# A nanobody against a DUF5615 family PIN-like protein

The target was a DUF5615 family PIN-like protein from Gemmatimonadota, possibly a single domain of it.

Target sequence: MSPPLLFDVHVHHGACARLREAGIDAVHGGDEGLGGADDLDVLLAAAEEGRVVVTRNYQDFAPLVEELVRRGREFPGVLFLSPAIPPSDLAAHVRALSACSEAAADGNPVRNTYGWVGPA

Starting nanobody (VHH): QVQLQESGGGLVQAGGSLRLSCAASGRLDSNYAAGWFRKAPGKEREFVAAIIFAGDYTYYADSVKGRFAFSRDNAKNTVYLQMNSLKPEDTAVYYCVAVKLGFFRTRTEEYYDYWGQGTQVTVSS

Modelled complex:
């Protein structure tokens, strides 16, 4: 099963409810009061709840992850959504993250790092 | 299925350059990542470089950053690794790898489904 997820505010909002119906614990940063938070604050908020951050913003999040790794700081991880998943396509998000959940049989494969999710 | 064939390896003096090629038999579209791993004698296989085709995001091991450059030619279904300023410690068998994106970690060899046979690069001092 997928680890619990937190969607960065720019990721498709409507996909969270559909993922929860499919048994994937997902919340959206907009619903968690993170609409104005910087990216480190998003990572730290997600870590407080044991959630992997889901984002399209590789440029800003990847350096933060690398810094956390250098410091030996534990965090649940980050999943980058491939640009091949259209940002407005709810069903594509659900298919991709559901397929990712099936592949992650060992709990959290992105603990203390990041991974990529492509279209299913 | 994807089959990968490396070429371009050989013997080169330290400070020299080589360009590795990897031709794919199956279509590597925007749903794929490709990369290079290397195996030196007495060492475990290690990540060298990768590219996420959607968005052309590239990744490099710290040991090769600034010296190696990953590129691709979609029309030829081929990826390349330009290796500059080569050092004796770059001596290894270099493997082309690929995976269709679902979930994967770029630096972790177990996530790559397709592997070439490898090409030897030998850097003499």
């Amino acid at each position: 099963m997928s680890p619990p997820l937190l969607f960065d505010v720019h990721v498709h909002h409507g996909a969270c409810a559909r993922l929860r119906e499919a048994g994937i614990d997902a919340v959206h940063g907009g619903d968690e009061g993170l609409g104005g938070a910087d990216d480190l604050d998003v990572l730290l908020a997600a870590a407080e709840e044991g959630r992997v951050v889901v984002t399209r913003n590789y440029q800003d999040f990847a350096p933060l992850v690398e810094e956390l790794v250098r410091r030996g700081r534990e965090f649940p991880g980050v999943l980058f959504l491939s640009p091949a998943i259209p940002p407005s396509d709810l069903a594509a998000h659900v298919r991709a993250l559901s397929a990712c959940s099936e592949a992650a049989a060992d709990g959290n494969p992105v603990r203390n790092t990041y991974g990529w999710v492509g279209p299913a | 299925q994807v089959q990968l064939q490396e070429s371009g390896g050989g013997l080169v003096q330290a400070g020299g350059s080589l360009r590795l090629s990897c031709a794919a038999s199956g279509r590597l579209d925007s749903n794929y990542a490709a990369g290079w791993f290397r195996k030196a004698p007495g060492k475990e296989r290690e990540f060298v470089a990768a590219i996420i085709f959607a968005g052309d995001y590239t990744y490099y091991a710290d040991s090769v950053k600034g010296r190696f450059a990953f590129s691709r030619d979609n029309a030829k279904n081929t990826v390349y690794l330009q290796m500059n300023s080569l050092k004796p410690e770059d001596t290894a068998v270099y493997y082309c790898v690929a995976v269709k994106l679902g979930f994967f970690r770029t630096r972790t060899e177990e996530y790559y489904d397709y592997w070439g046979q490898g090409t030897q690069v030998t850097v003499s001092s």

Every structure and binding effect described here was predicted by computation, and none was measured. Residues are numbered sequentially along each chain, without an antibody numbering scheme, and all substitutions were in the binder.

The starting design met the target through CDR2 and CDR3. In CDR2, I52, Y57 and Y59 gathered around target W116, a strand residue, while A54 rested on the target loop at P83 and A84. In CDR3, G102 and F104 made backbone-to-backbone hydrogen bonds with target G118 and W116, respectively. Between them, binder F103 lay against target L79, C100, P109 and V110. Binder L101 touched target G118, and binder R105 hydrogen-bonded to the backbone of target P109. This design was the first running best, and each mutant was made from and compared with the running best of its time.

## 1. A54->F and G102->N

Together, A54->F and G102->N were predicted to be harmful. Alanine had rested on target P83 and A84, and glycine had paired with the backbone of target G118. The mutant could not be placed reliably. Either larger side chain may have crowded a close approach.

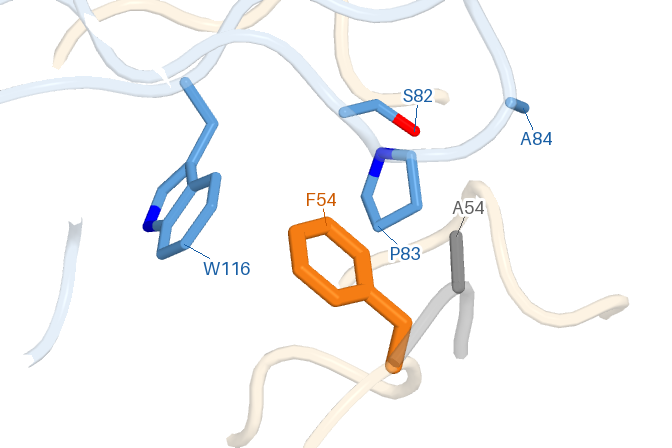
Binder A54->F near target P83, A84 and W116, with the old side chain gray, the new one orange and target residues blue. These views use one predicted model apiece and draw its polar contacts as dashes; a bond that most other predictions lack is treated as absent in the text.

## 2. N31->K

The CDR1 substitution N31->K was predicted to be harmless but brought no gain, and it was not kept. Asparagine had grazed target A84 and P119, whereas lysine lay against P119. This peripheral contact apparently mattered little.

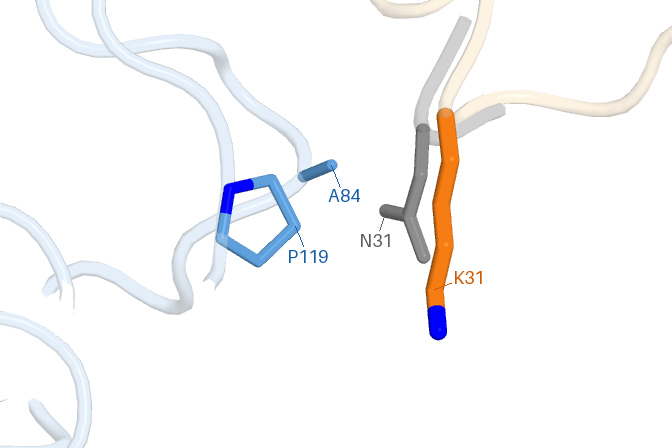
Binder N31->K beside target A84 and P119.

## 3. Y57->K

The predicted effect of Y57->K was negative. Tyrosine had contacted target Y58, P83 and W116, and with lysine the binding mode became uncertain. A flexible, charged chain was probably a poor replacement for a ring among these cyclic side chains.

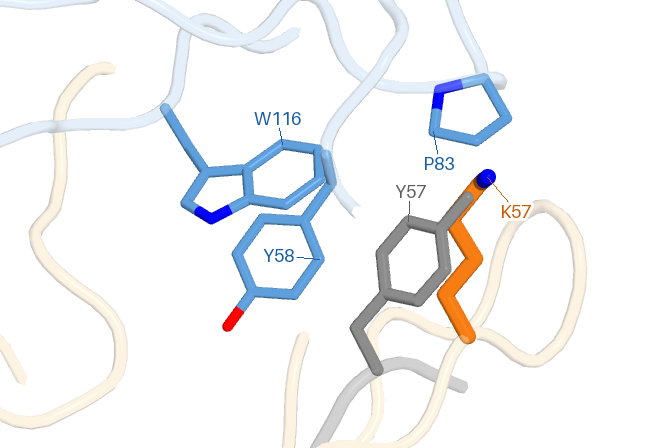
Binder Y57->K with target Y58, P83 and W116.

## 4. I52->K

I52->K was predicted to be harmful. Isoleucine had lain against the indole of target W116, and no dependable complex emerged for the mutant. The cost may have come from bringing a longer, charged side chain into a snug nonpolar contact.

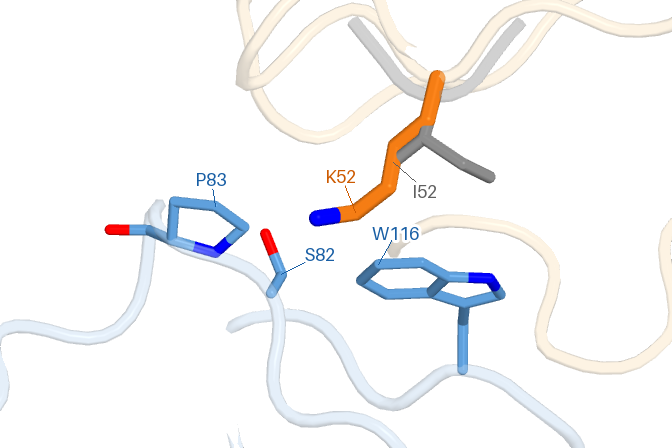
Binder I52->K, overlaid on the earlier design's pose, near target S82, P83 and W116.

## 5. N31->G, T58->Y and Y111->G

Combining N31->G, T58->Y and Y111->G had a negative predicted effect. The original residues had only brushed the target, the first at A84 and P119, the second at Y58 and the third at P109. The mutant's placement was unresolved, and such faint contacts did not explain why.

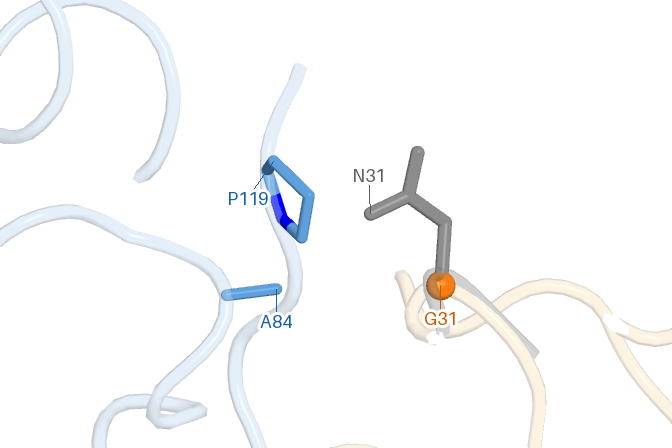
Binder N31->G near target A84 and P119.

## 6. G55->A and Y59->W

G55->A with Y59->W was predicted to be helpful, and this mutant became the running best. Glycine had hardly reached target P83, but alanine nestled against target Y58, P83 and W116 and made a backbone hydrogen bond to that tyrosine. Tryptophan at binder position 59 kept target Y114 and W116 as neighbours and added A62, E66 and F80, giving up the contact with Y58 and the hydrogen bond to W116.

Elsewhere, binder Y57 left target P83 and W116 for A62, and salt bridges joined binder D62 to target R70 and binder R107 to target E66. Fuller nonpolar packing plausibly contributed, although neither substitution could be credited alone.

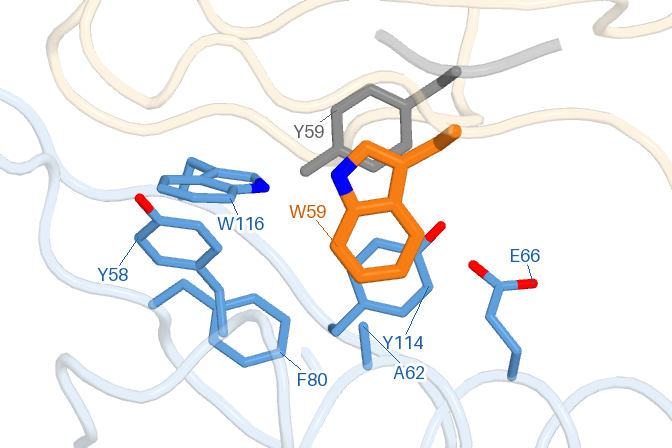
Binder Y59->W among target Y58, A62, E66, F80, Y114 and W116.

## 7. A54->V, Y57->F and G102->N

For A54->V, Y57->F and G102->N, the predicted effect was negative. Valine held target P83 but lost A84, and phenylalanine kept target Y58 while exchanging A62 for Q59. Asparagine preserved the backbone bond to target G118, but binder W59 lost touch with target E66. CDR2 may have settled less well, with no single cause identifiable.

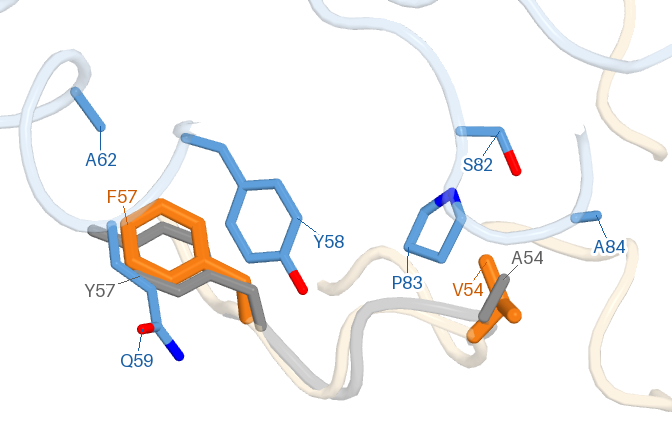
Binder Y57->F and A54->V with target Y58, Q59, A62, P83 and A84.

## 8. N31->W, I52->V and A54->V

The mutant carrying N31->W, I52->V and A54->V had a strongly negative predicted effect. It yielded no trustworthy arrangement to inspect. It had shortened the side chain on target W116, added branching against target P83 and A84, and put a large ring at the rim. Every mutant that enlarged binder A54 had so far fared poorly, though always with other substitutions present.

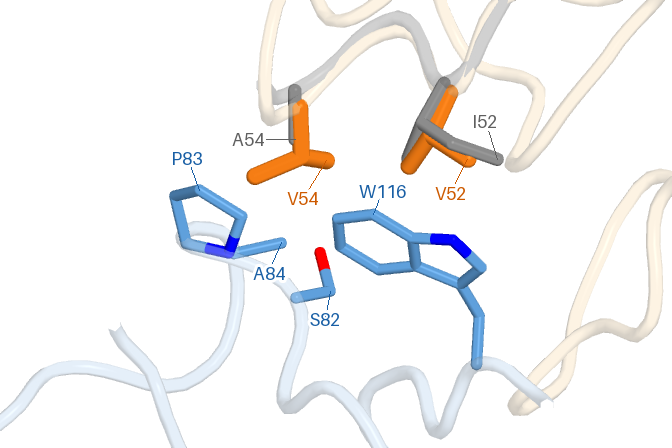
Binder A54->V and I52->V, superposed on the earlier design's pose, with target P83, A84 and W116.

## 9. I52->Y

I52->Y was predicted to be very harmful. The aliphatic contact with target W116 gave way to a complex of doubtful geometry. Although aromatic rings often pair well with tryptophan, this result and the lysine result suggested a space suited to a compact hydrophobic group.

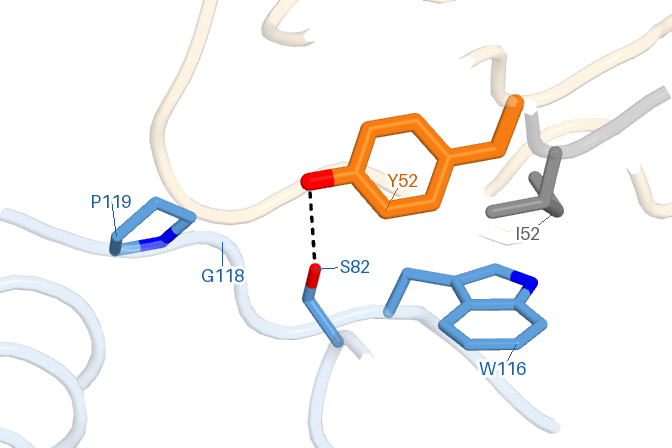
Binder I52->Y near target S82, W116, G118 and P119.

## 10. F104->I

F104->I had a positive predicted effect and entered the running best. The backbone hydrogen bond with target W116 survived, while side-chain packing on that residue disappeared. The ring thus seemed dispensable here, but the contacts did not account for the gain.

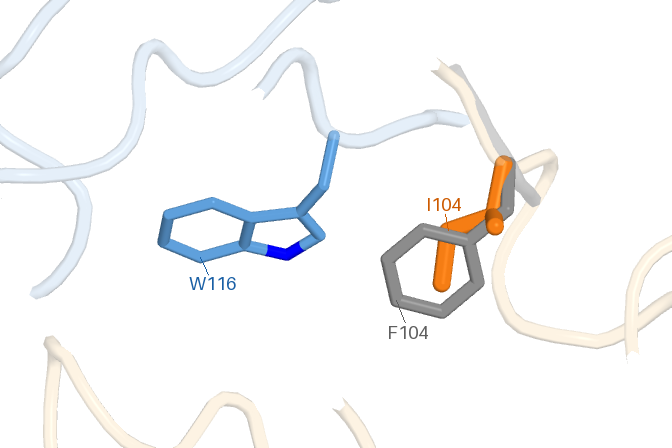
Binder F104->I beside target W116.

## 11. A55->W, W59->V and Y111->L

A55->W, W59->V and Y111->L were jointly predicted to be very harmful. No convincing pose was found. Tryptophan may have overfilled alanine's niche among target Y58, P83 and W116, and valine was probably too short to reach target Y114 and W116 as the aromatic residues had. Binder Y111 had only skimmed target P109.

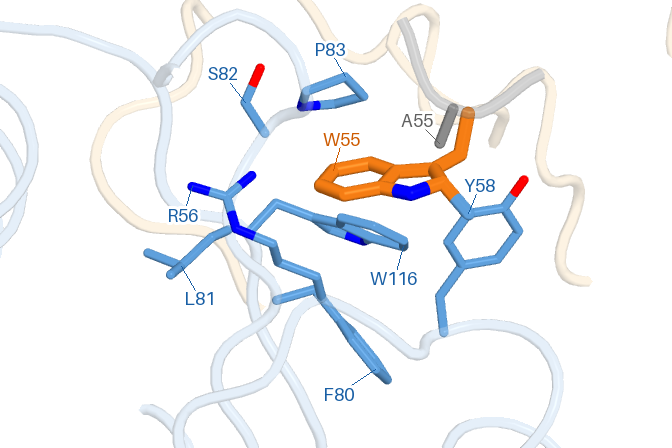
Binder A55->W among target Y58, F80, P83 and W116.

## 12. G102->V

G102->V was predicted to be helpful and was carried forward. Valine kept the backbone hydrogen bond with target G118 and gained no clear new contact. Because beta-branched residues favor extended backbones, it may have steadied CDR3 in a shape suited to pairing with the target.

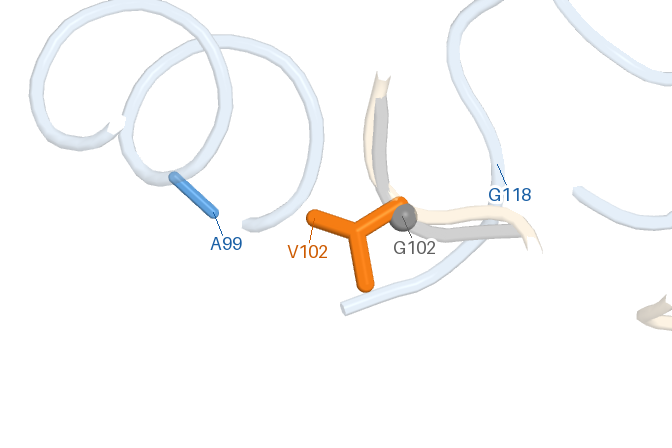
Binder G102->V near target A99 and G118.

## 13. Y57->F, V102->Y and R105->G

The predicted effect of Y57->F, V102->Y and R105->G was strongly negative. Binder Y102 touched target A99 but lacked the backbone bond to G118, and glycine forfeited arginine's hydrogen bond and packing with target P109. Binder F57 gained target Y114 and W116, yet binder W59 and T106 both lost that tyrosine, and W59 also lost target E66. The new packing apparently could not offset these losses.

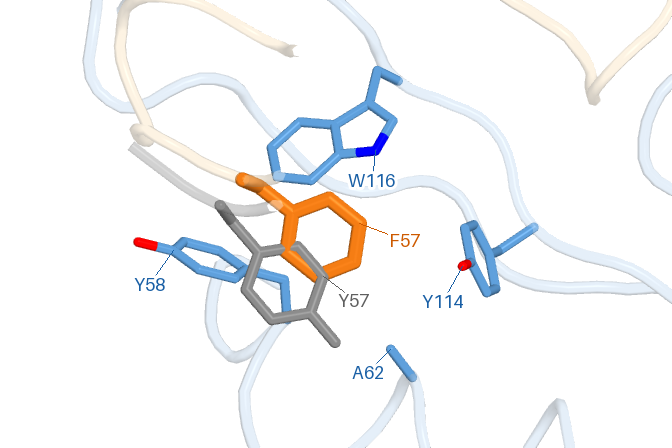
Binder Y57->F with target Y58, A62, Y114 and W116.

## 14. N31->Q, L101->F and I104->V

N31->Q, L101->F and I104->V were predicted to be helpful as a set, and all joined the running best. Glutamine settled on target P119, phenylalanine covered target W116, V117 and G118 as leucine had, and valine retained the backbone bond to target W116. Binder V102 gained target A99 and binder F103 gained target G115, while binder T106 drew away from target Y114. The middle of CDR3 may have seated more closely.

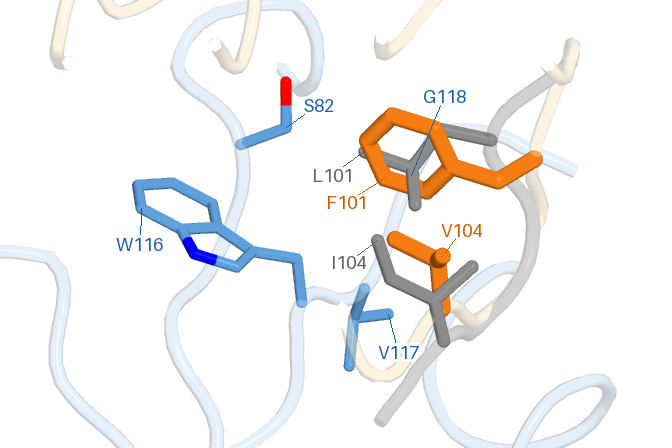
Binder L101->F and I104->V along target S82, W116, V117 and G118.

## 15. F101->L

The reversion F101->L was predicted to be very harmful. Both residues contacted target W116, V117 and G118, so the identity of their neighbours offered no explanation. A broad, flat ring perhaps covered this stretch better, especially where glycine left the backbone accessible. This isolated change pointed to F101 as an important part of the preceding gain.

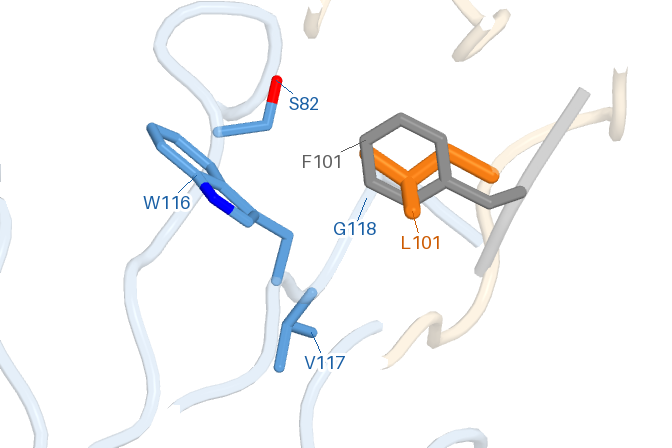
Binder F101->L against target S82, W116, V117 and G118.

## 16. V102->W

V102->W had a negative predicted effect. Tryptophan kept the backbone bond to target G118 and reached beyond A99 to target C100 and A103, while binder Q31 lost target P119. The bulky indole may have nudged the binder out of position despite touching more of the target.

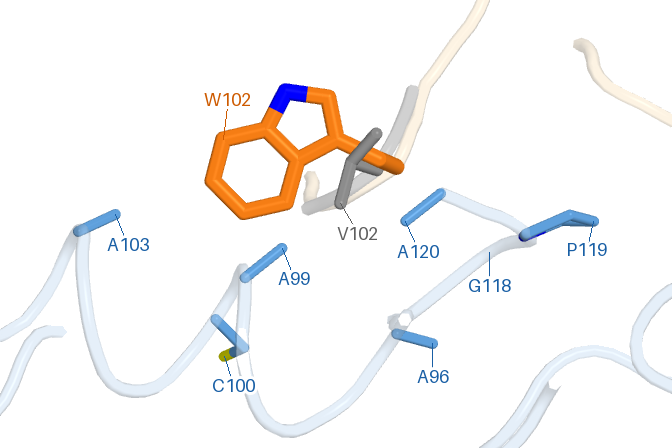
Binder V102->W near target A99, C100, A103, G118 and P119.

## 17. W59->Y, V104->F and T106->V

With W59->Y, V104->F and T106->V, the predicted effect was positive, giving a new running best. Tyrosine surrendered target A62, E66 and F80 but restored the hydrogen bond to W116. Phenylalanine regained packing on that same tryptophan, and binder F101 reached target S82. Binder V106, like threonine, only grazed target Y114 and W116.

Positions 59 and 104 had thus returned to their starting residues. Their merits may have depended on the surrounding sequence, or T106->V may have supplied the gain.

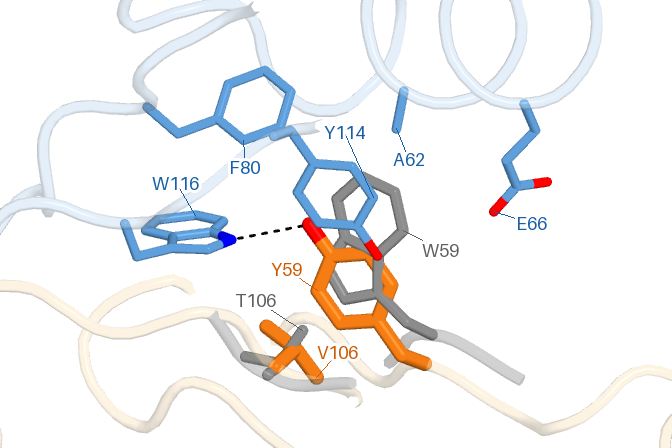
Binder W59->Y and T106->V with target A62, E66, F80, Y114 and W116.

## 18. A54->G, Y57->L and F103->Y

The combination of A54->G, Y57->L and F103->Y was predicted to be very harmful. Glycine lost target A84 and scarcely met P83, while leucine kept target Y58 and traded Q59 for W116. Tyrosine retained phenylalanine's neighbours, target L79, C100, P109, V110 and G115, but brought a hydroxyl into a largely nonpolar site. Burying that group or thinning the CDR2 packing could each have been costly.

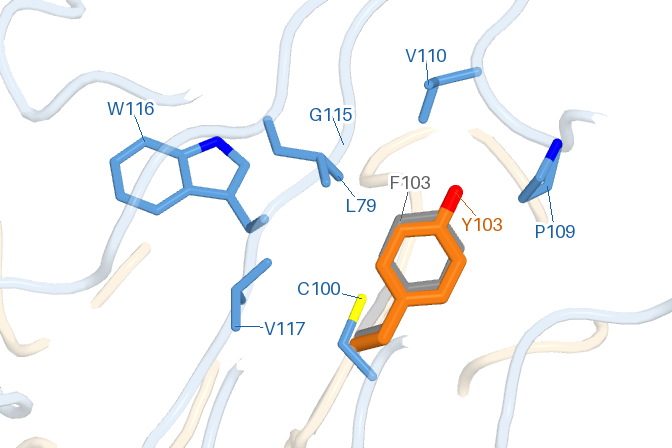
Binder F103->Y among target L79, C100, P109, V110 and G115.

## The final design and what the target favored

The overall best was mutant 17: QVQLQESGGGLVQAGGSLRLSCAASGRLDSQYAAGWFRKAPGKEREFVAAIIFAADYTYYADSVKGRFAFSRDNAKNTVYLQMNSLKPEDTAVYYCVAVKFVFFRVRTEEYYDYWGQGTQVTVSS

It differed from the start by N31->Q, G55->A, L101->F, G102->V and T106->V. Their combined predicted effect was strongly positive, and the interface was modelled with confidence.

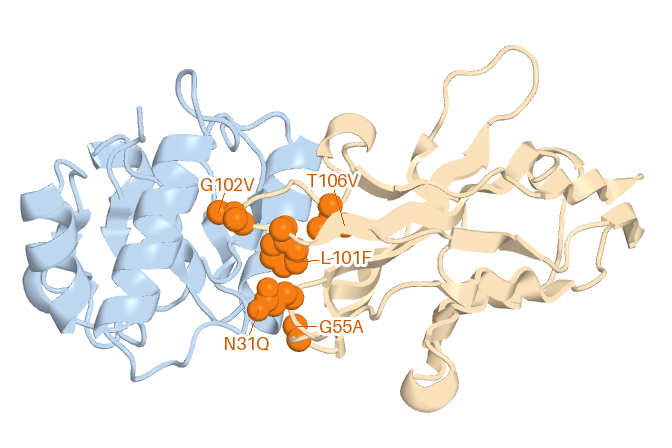
The final complex, with the target pale blue, the binder pale orange and side chains that differ from the start as orange spheres.

The predictions favored a binder that surrounded target W116 with closely fitted nonpolar side chains. In CDR2, that meant isoleucine at 52, alanines at 54 and 55 against target P83, tyrosine at 57 beside target Y58, and an aromatic residue at 59. The support for positions 54, 55 and 59 came only from combined substitutions.

In CDR3, they favored backbone pairing from binder positions 102 and 104 to target G118 and W116, with valine at 102 and some latitude among hydrophobic residues at 104. Phenylalanine was clearly preferred to leucine at 101, and another phenylalanine at 103 occupied the patch around target L79. Binder R105 and R107 added polar links, the former to the backbone of target P109 and the latter to target E66 and Y114.

The predictions argued against lysine at binder position 52 or 57, tyrosine at 52 and tryptophan at 102. Less directly, they discouraged bulk at 54 or 55, a hydroxyl at 103 and removal of the arginine at 105.